Target, bacterial thioredoxin: MAVTTITAANFQQEILAAQGVVLVDFWAAWCGPCQMLSPVVDEIAEEQPQIKVGKVNVDEQRELASQFQIELIPTLVAFKDGAEVGRLVGVHPKESILALVKK

Starting antibody Fv, with each chain numbered sequentially: VH: QVQLVQSGSEVKKPGASVKVSCKASGYNLNLLSISWVRQAPGQGLEWMGWILFVFSMAKYGNNLQGRVTVTTDTSTATAYMEVRSLTSDDTAVYYCARLPDYDLKHRSDVWGQGTLVTVSS VL: DVVMTQSPLSLPVTLGQPASISCRSSQSLDYSEDESLLNWFQQRPGQSPRRLIYKASNRDSGVPDRFSGSGSGTTFTLKISRVEAEDVGIYYCMQMLELPITFGQGTKVEIK

The predicted pose of the binder on its target:
């Protein structure tokens, strides 16, 4: 499944109104750990078609980052039927990320 | 609260290796990357590489490829930098640093105190 | 590699007078609409470096307001409005947009 770029304009539809599991990666271009995590997130999107994967560039979407209280990046936030069910701060192995979305 | 404390100074002969330690305290290791920066006497700063603590994934600067290895030990929260095949051009102060490449509030960088490595024949 | 070029390399200044340091990059450091990934560091004699300015113009916490940064694209400036004795040291620009991370050569600020 293709990774969706999340913005203030589409987050209601793509995250809050979505049915099922959404995994959202908050990142920035200057963030080295984010660059290391990005391929892992892409693999999840390809390998787990039931998981919708979105990415938020926090420098372009400061209001969204503030709304979700993102202070440290990368942060992965998992949603189920529009409700946040968990988050992971920092770099984590794929298994931990998948466990987050299976709660 | 947060600190990087480095091992003491070293004197080495050409051809030897040196391994500098950098102990981190007050950090969430999942967020921690450590950069290594060196400074030869009277010279500027040279970035040597960095490592992500949890994944132990490292990237290196172009000038030192093949001679530098950066590693971590998560159980002791310690990063290591090893420089092999030392020459007198490697005489420098070696710093470890957390450059805040993960913090949206852009809180201050943290540097170790520096480790002088002297290479003399 | 992104080459960072500072001028001047040596800057003798009279106490209380302004100082200005230029940094030029070999490629644009802009990464978003209004932001450039250019940092300024200070290294006082015998000390580790410390960051003064991030994203070209933002002062780090605890940095006196006599320090200011400006610029975009490939050209950046650090200014000290009134130099104090504690400002003696070497100042570096640094880019983090592309690996490897690179520094300018440094500008040594001295009181004359």

All structures and binding outcomes here are computed predictions, not measurements.

## Step 1

Problem: The starting design has no reliable pose, so light-chain Y31 in CDR-L1 has no assignable contacts. What does Y31W do?

Solution: It is predicted to be harmful. The pose remains uncertain, leaving no contacts to explain why. The parent sequence, meaning the best design so far, stays unchanged.

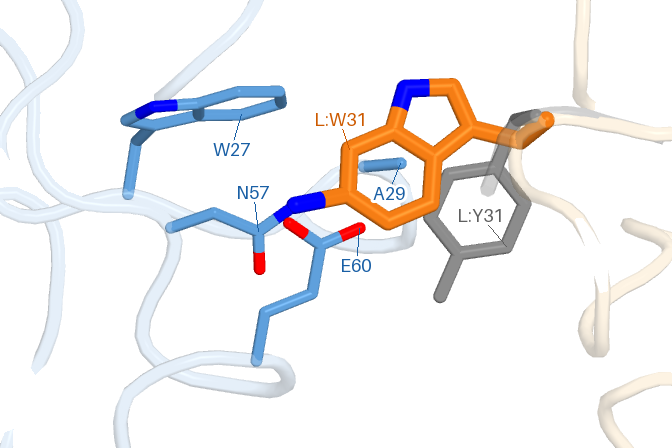
Light-chain Y31W near target A29 and N57, with the old binder overlaid on the new pose (old side chain gray, new orange, target blue). Here and below, any dashes link polar atoms that lie close in one sampled model; a bond that most other predictions lack is treated as absent in the text.

## Step 2

Problem: Heavy-chain F55 in CDR-H2 likewise has no dependable contacts. How does F55L fare?

Solution: The change is predicted to be helpful and joins the parent sequence. A pose emerges with L55 against target V91, whose nonpolar surface may suit leucine better than a rigid ring.

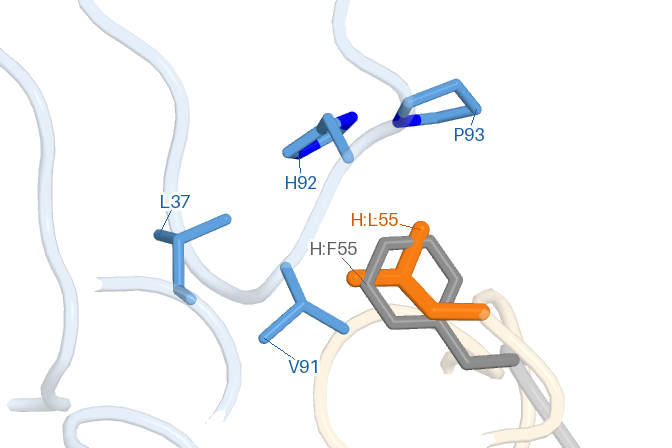
Heavy-chain F55L near target V91 and P93.

## Step 3

Problem: Light-chain E35 in CDR-L1 forms a salt bridge with target R62 but lies near the similarly charged D59. What follows from E35V?

Solution: The prediction is harmful, and E35 stays. The pose becomes uncertain, so the cause is unclear.

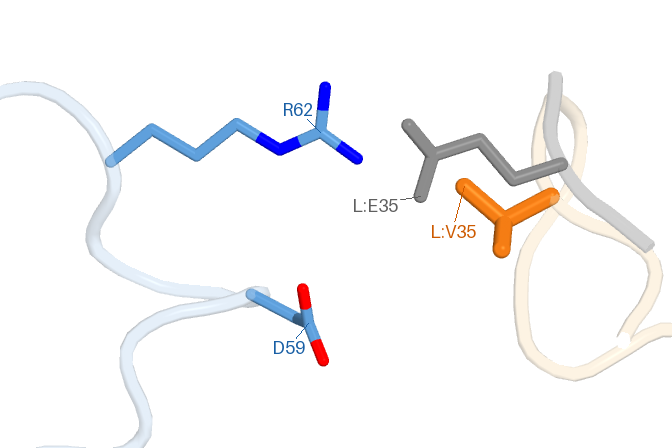
Light-chain E35V, overlaid on the earlier pose, near target D59 and R62.

## Step 4

Problem: Heavy-chain D101 in CDR-H3 only grazes target W30, C31, G32 and P33. What about D101G?

Solution: It is predicted to be very harmful and is dropped. No reliable pose remains. Aspartate may help shape the loop, a role its faint contacts would not reveal.

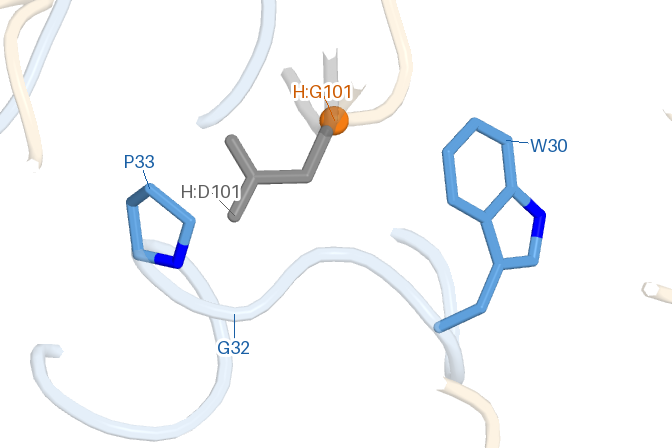
Heavy-chain D101G near target W30, G32 and P33.

## Step 5

Problem: Light-chain E35 still lies by target D59 and R62. How does E35I compare?

Solution: This change is predicted to be harmless but no improvement, so E35 stays. Isoleucine rests against target D59. The salt bridge appears dispensable, though the contacts do not explain why valine fared worse.

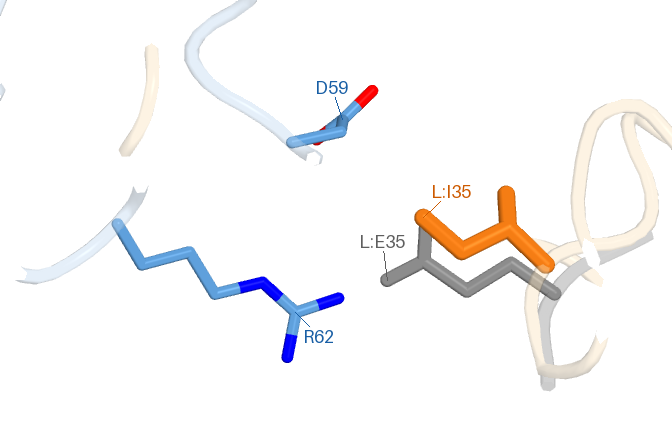
Light-chain E35I near target D59 and R62, with the old binder overlaid on the new pose.

## Step 6

Problem: Heavy-chain Y102 in CDR-H3 touches target L72 and makes a backbone hydrogen bond with I73. What does Y102T do?

Solution: Predicted to be helpful, it is carried forward. Threonine keeps the bond and nestles against target P33 and I73. Heavy-chain D101 now meets target W30, while heavy-chain K105 loses its salt bridge with target E71. The smaller residue probably lets the loop settle closer.

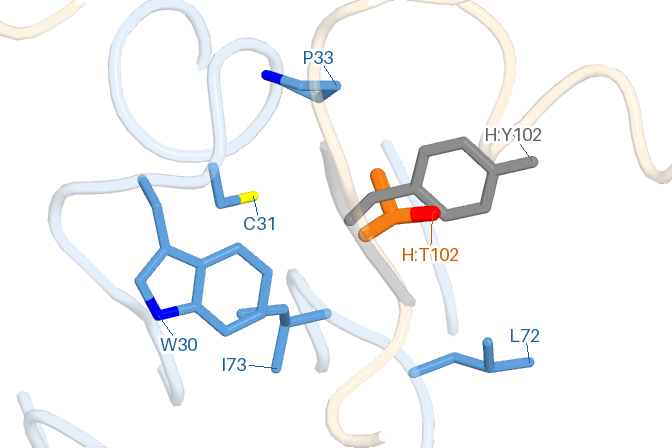
Heavy-chain Y102T near target P33, L72 and I73.

## Step 7

Problem: Heavy-chain P100 in CDR-H3 touches target G32, while light-chain Y31 touches target A29 and hydrogen-bonds to D59. What comes of heavy-chain P100N/light-chain Y31P?

Solution: The pair is predicted to be very helpful, and both enter the parent sequence. N100 contacts target G32 and P33 and hydrogen-bonds to the G32 backbone, which proline cannot do. P31 keeps only the A29 contact. Heavy-chain R107 replaces H106 against target W30, while heavy-chain T102 loses its packing on target I73 and light-chain E35 its salt bridge. The new bond may contribute, but neither change is tested alone.

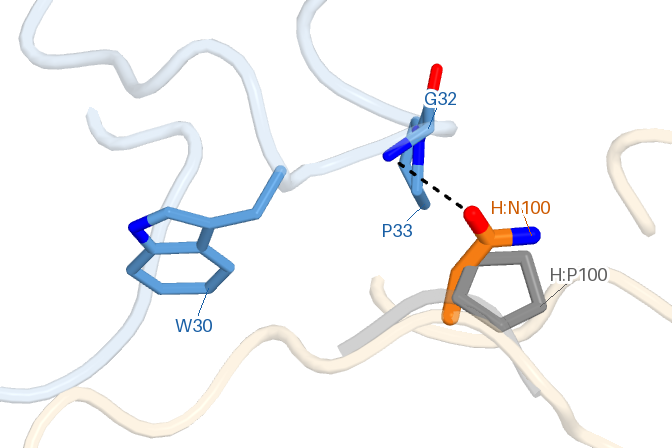
Heavy-chain P100N near target W30, G32 and P33.

## Step 8

Problem: Heavy-chain N100 sits against target G32 and P33, hydrogen-bonded to G32. How does N100R fare?

Solution: It is predicted to be harmful, so N100 stays. Arginine bonds instead to target Q35 and the A29 backbone, leaves P33, and reshuffles the contacts around W30. It may be too long for this site.

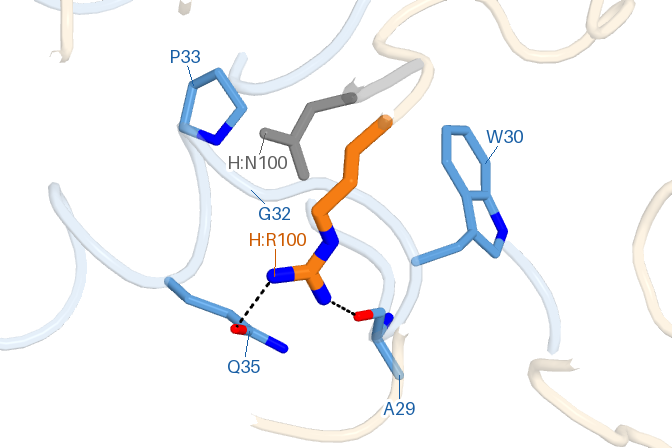
Heavy-chain N100R near target A29, G32 and Q35.

## Step 9

Problem: Light-chain S32 in CDR-L1 makes no lasting target contact. What does S32T do?

Solution: The prediction is harmless, without a gain worth keeping. Threonine just brushes target E60, suggesting a peripheral position. Heavy-chain N30 also loses contact with target H92.

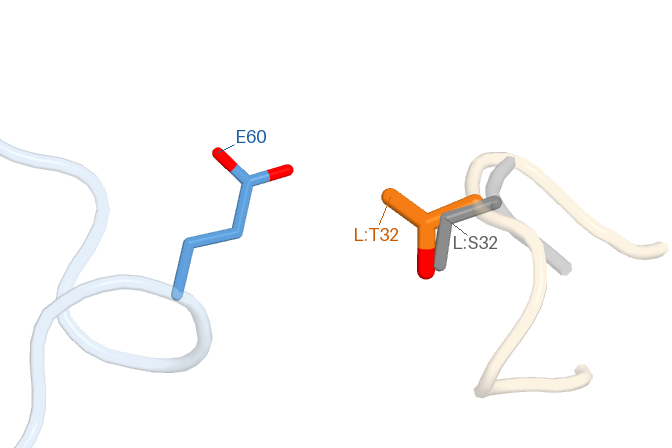
Light-chain S32T near target E60.

## Step 10

Problem: Heavy-chain N30 in CDR-H1 touches target G90 and H92 and bonds to the V91 backbone through both its own backbone and its side chain. What follows from N30G?

Solution: This is predicted to be very harmful, and N30 stays. Only the backbone-to-backbone bond survives, and heavy-chain N100 loses its bond to target G32. The asparagine side chain probably anchors CDR-H1 here.

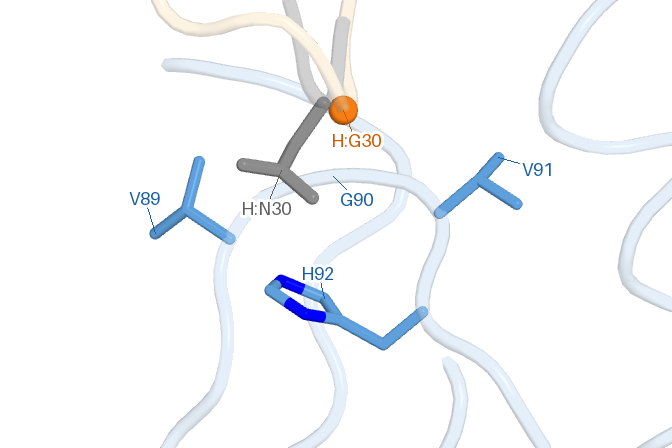
Heavy-chain N30G near target G90, V91 and H92.

## Step 11

Problem: Heavy-chain N28 in CDR-H1 has no persistent contact, and heavy-chain L55 rests on target V91 and P93. What about N28H/L55V?

Solution: Together they are predicted to be harmful and are discarded. H28 still finds no partner, while V55 keeps both contacts and adds target H92. These contacts neither explain the decline nor single out either change.

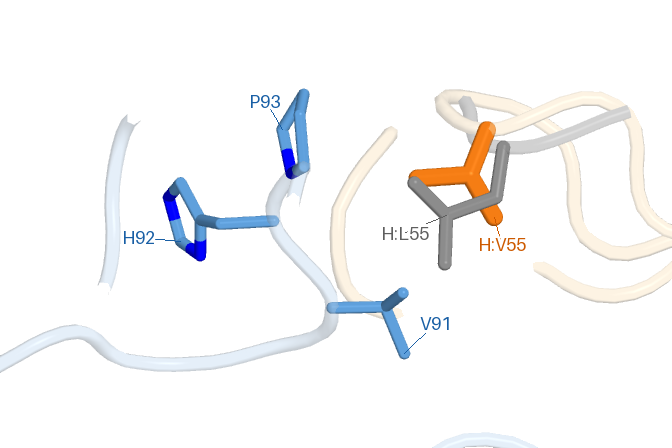
Heavy-chain L55V near target V91, H92 and P93.

## Step 12

Problem: Heavy-chain L52 in CDR-H2 lies against target P33, M36 and V91, while heavy-chain H106 in CDR-H3 has no stable contact. How does L52D/H106K fare?

Solution: The pair is predicted to be harmful and is dropped. D52 keeps only M36, K106 finds no partner, and light-chain K55 nears the like-charged target R62. Placing a charge on a nonpolar patch is a plausible cause, though not an isolated one.

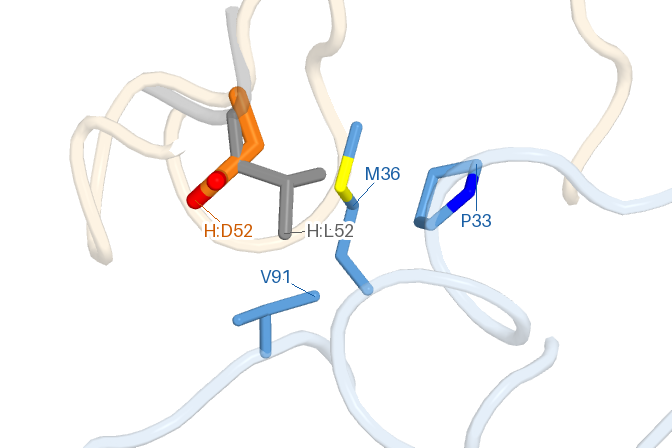
Heavy-chain L52D near target P33, M36 and V91.

## Step 13

Problem: Heavy-chain D101 now rests against target W30. What does D101F do?

Solution: The change is predicted to be very harmful, so D101 stays. Phenylalanine shifts to target P33, and heavy-chain N100 loses its hold on target G32 and P33. New contacts elsewhere, including the restored salt bridge from heavy-chain K105 to target E71, do not compensate. As with glycine, losing aspartate may disturb the loop's shape.

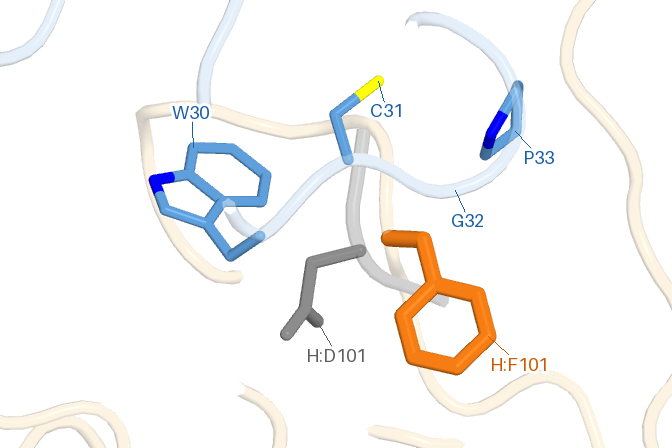
Heavy-chain D101F near target W30, G32 and P33.

## Step 14

Problem: Heavy-chain D103 in CDR-H3 touches target L72. What follows from D103N?

Solution: It is predicted to be harmless, and the parent sequence stands. The similarly shaped asparagine keeps the contact, so the charge seems unnecessary.

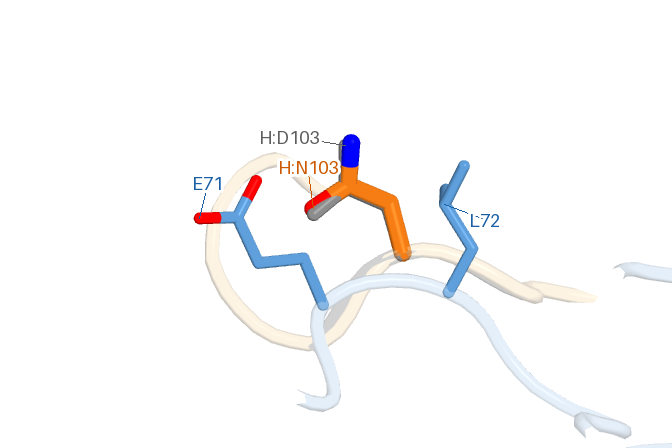
Heavy-chain D103N near target E71 and L72.

## Step 15

Problem: Heavy-chain S33 in CDR-H1 skims target P33. What about S33G?

Solution: The prediction is harmless, and S33 stays. The faint contact disappears, as does the bond from heavy-chain N100 to target G32, suggesting that this bond alone is not decisive.

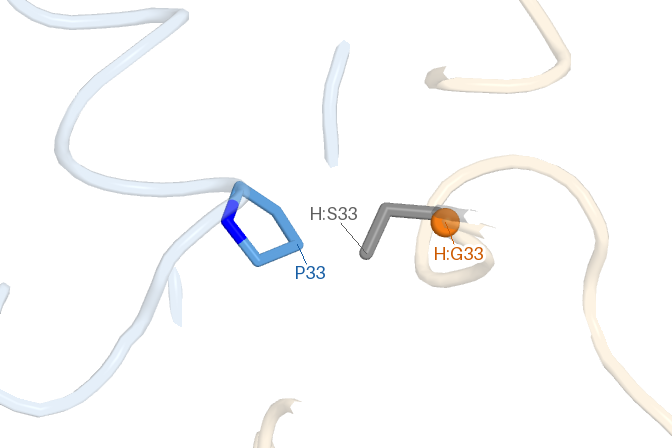
Heavy-chain S33G near target P33.

## Step 16

Problem: Heavy-chain L55 covers target V91 and P93. How does L55P compare?

Solution: Predicted to be harmful, it is set aside. Proline touches only V91, probably lacking leucine's reach and constraining the loop.

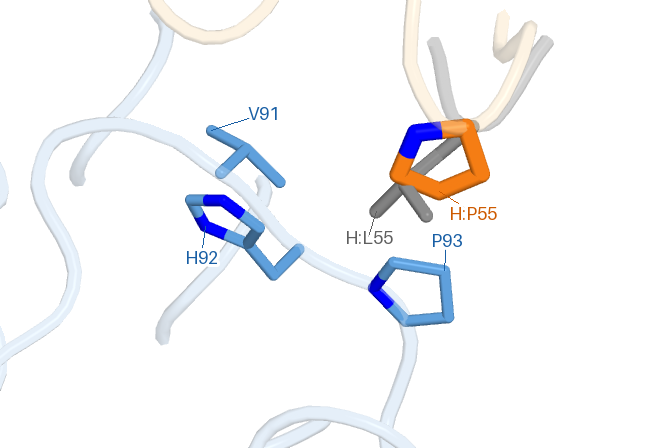
Heavy-chain L55P near target V91 and P93.

## Step 17

Problem: Heavy-chain L52 spans target P33, M36 and V91, and heavy-chain M57 in CDR-H2 grazes M36. What comes of L52D/M57K?

Solution: This pair is predicted to be harmful and is not kept. D52 again retains only M36, which K57 merely brushes, and heavy-chain N100 loses its G32 bond and P33 contact with the target. Two declines sharing L52D point toward aspartate without proving it responsible.

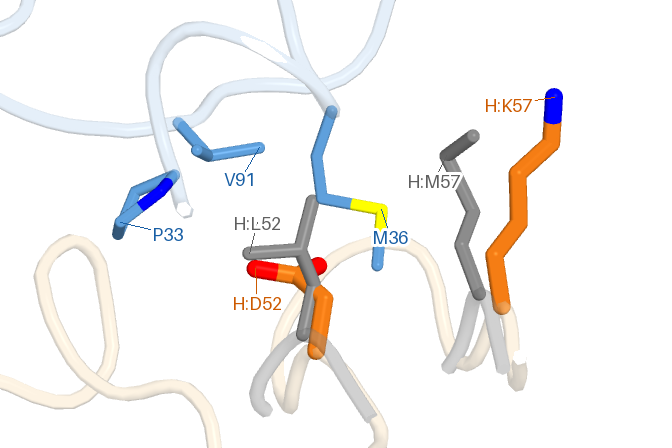
Heavy-chain L52D/M57K near target P33, M36 and V91.

## Step 18

Problem: Heavy-chain L104 in CDR-H3 touches target V58, E71, L72 and I73, with a backbone hydrogen bond to E71. What does L104V do?

Solution: It is predicted to be harmless, and L104 stays. Valine touches only E71 but keeps the bond, which may matter more than the wider packing.

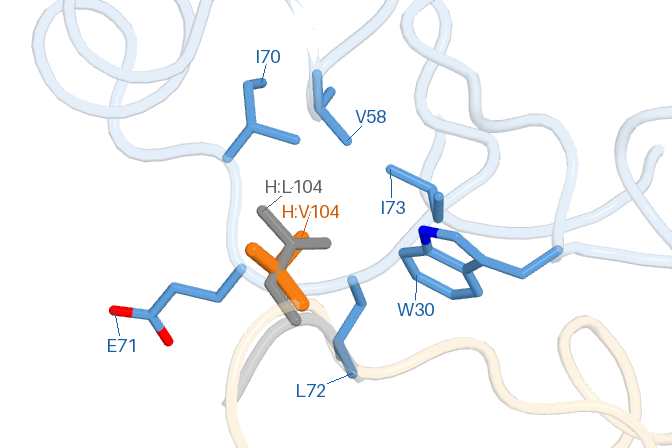
Heavy-chain L104V near target V58, E71, L72 and I73.

## What thioredoxin wants from a binder

The best design, from step 7, carries heavy-chain F55L/P100N/Y102T and light-chain Y31P. It has a well-defined modelled interface and is predicted to bind far better than the start.

Final sequence: VH: QVQLVQSGSEVKKPGASVKVSCKASGYNLNLLSISWVRQAPGQGLEWMGWILFVLSMAKYGNNLQGRVTVTTDTSTATAYMEVRSLTSDDTAVYYCARLNDTDLKHRSDVWGQGTLVTVSS VL: DVVMTQSPLSLPVTLGQPASISCRSSQSLDPSEDESLLNWFQQRPGQSPRRLIYKASNRDSGVPDRFSGSGSGTTFTLKISRVEAEDVGIYYCMQMLELPITFGQGTKVEIK

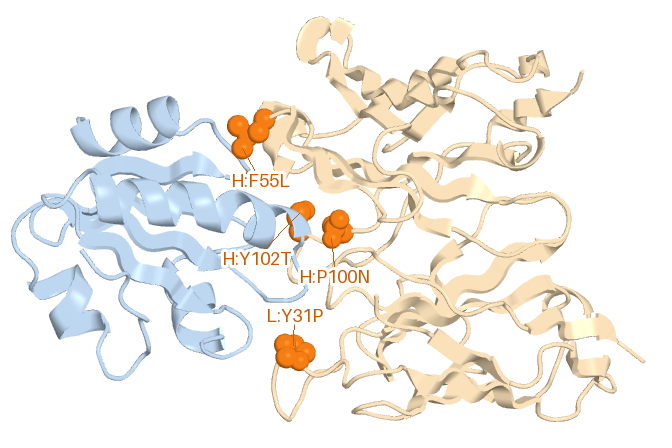
The final complex, with the target pale blue, the binder pale orange and the changed side chains as orange spheres.

The predictions favor an interface carried mainly by the heavy chain. They favor asparagine at heavy-chain 30, bonded to the target V91 backbone, and leucines at heavy-chain 52 and 55 over the nonpolar target P33, M36, V91 and P93. In CDR-H3 they favor compact, polar N100, D101 and T102 against target W30, G32 and P33, with backbone bonds from positions 102 and 104 to target I73 and E71.

Light-chain P31, L37 and K55 flank target A29 and W30, with K55 forming a salt bridge to target D59, although the last two positions are untested. Heavy-chain 33, 103 and 104 and light-chain 32 appear to tolerate modest changes.

The predictions argue against glycine at heavy-chain 30 or 101, bulky residues at 100 to 102, phenylalanine or proline at 55 and, less certainly, aspartate at 52.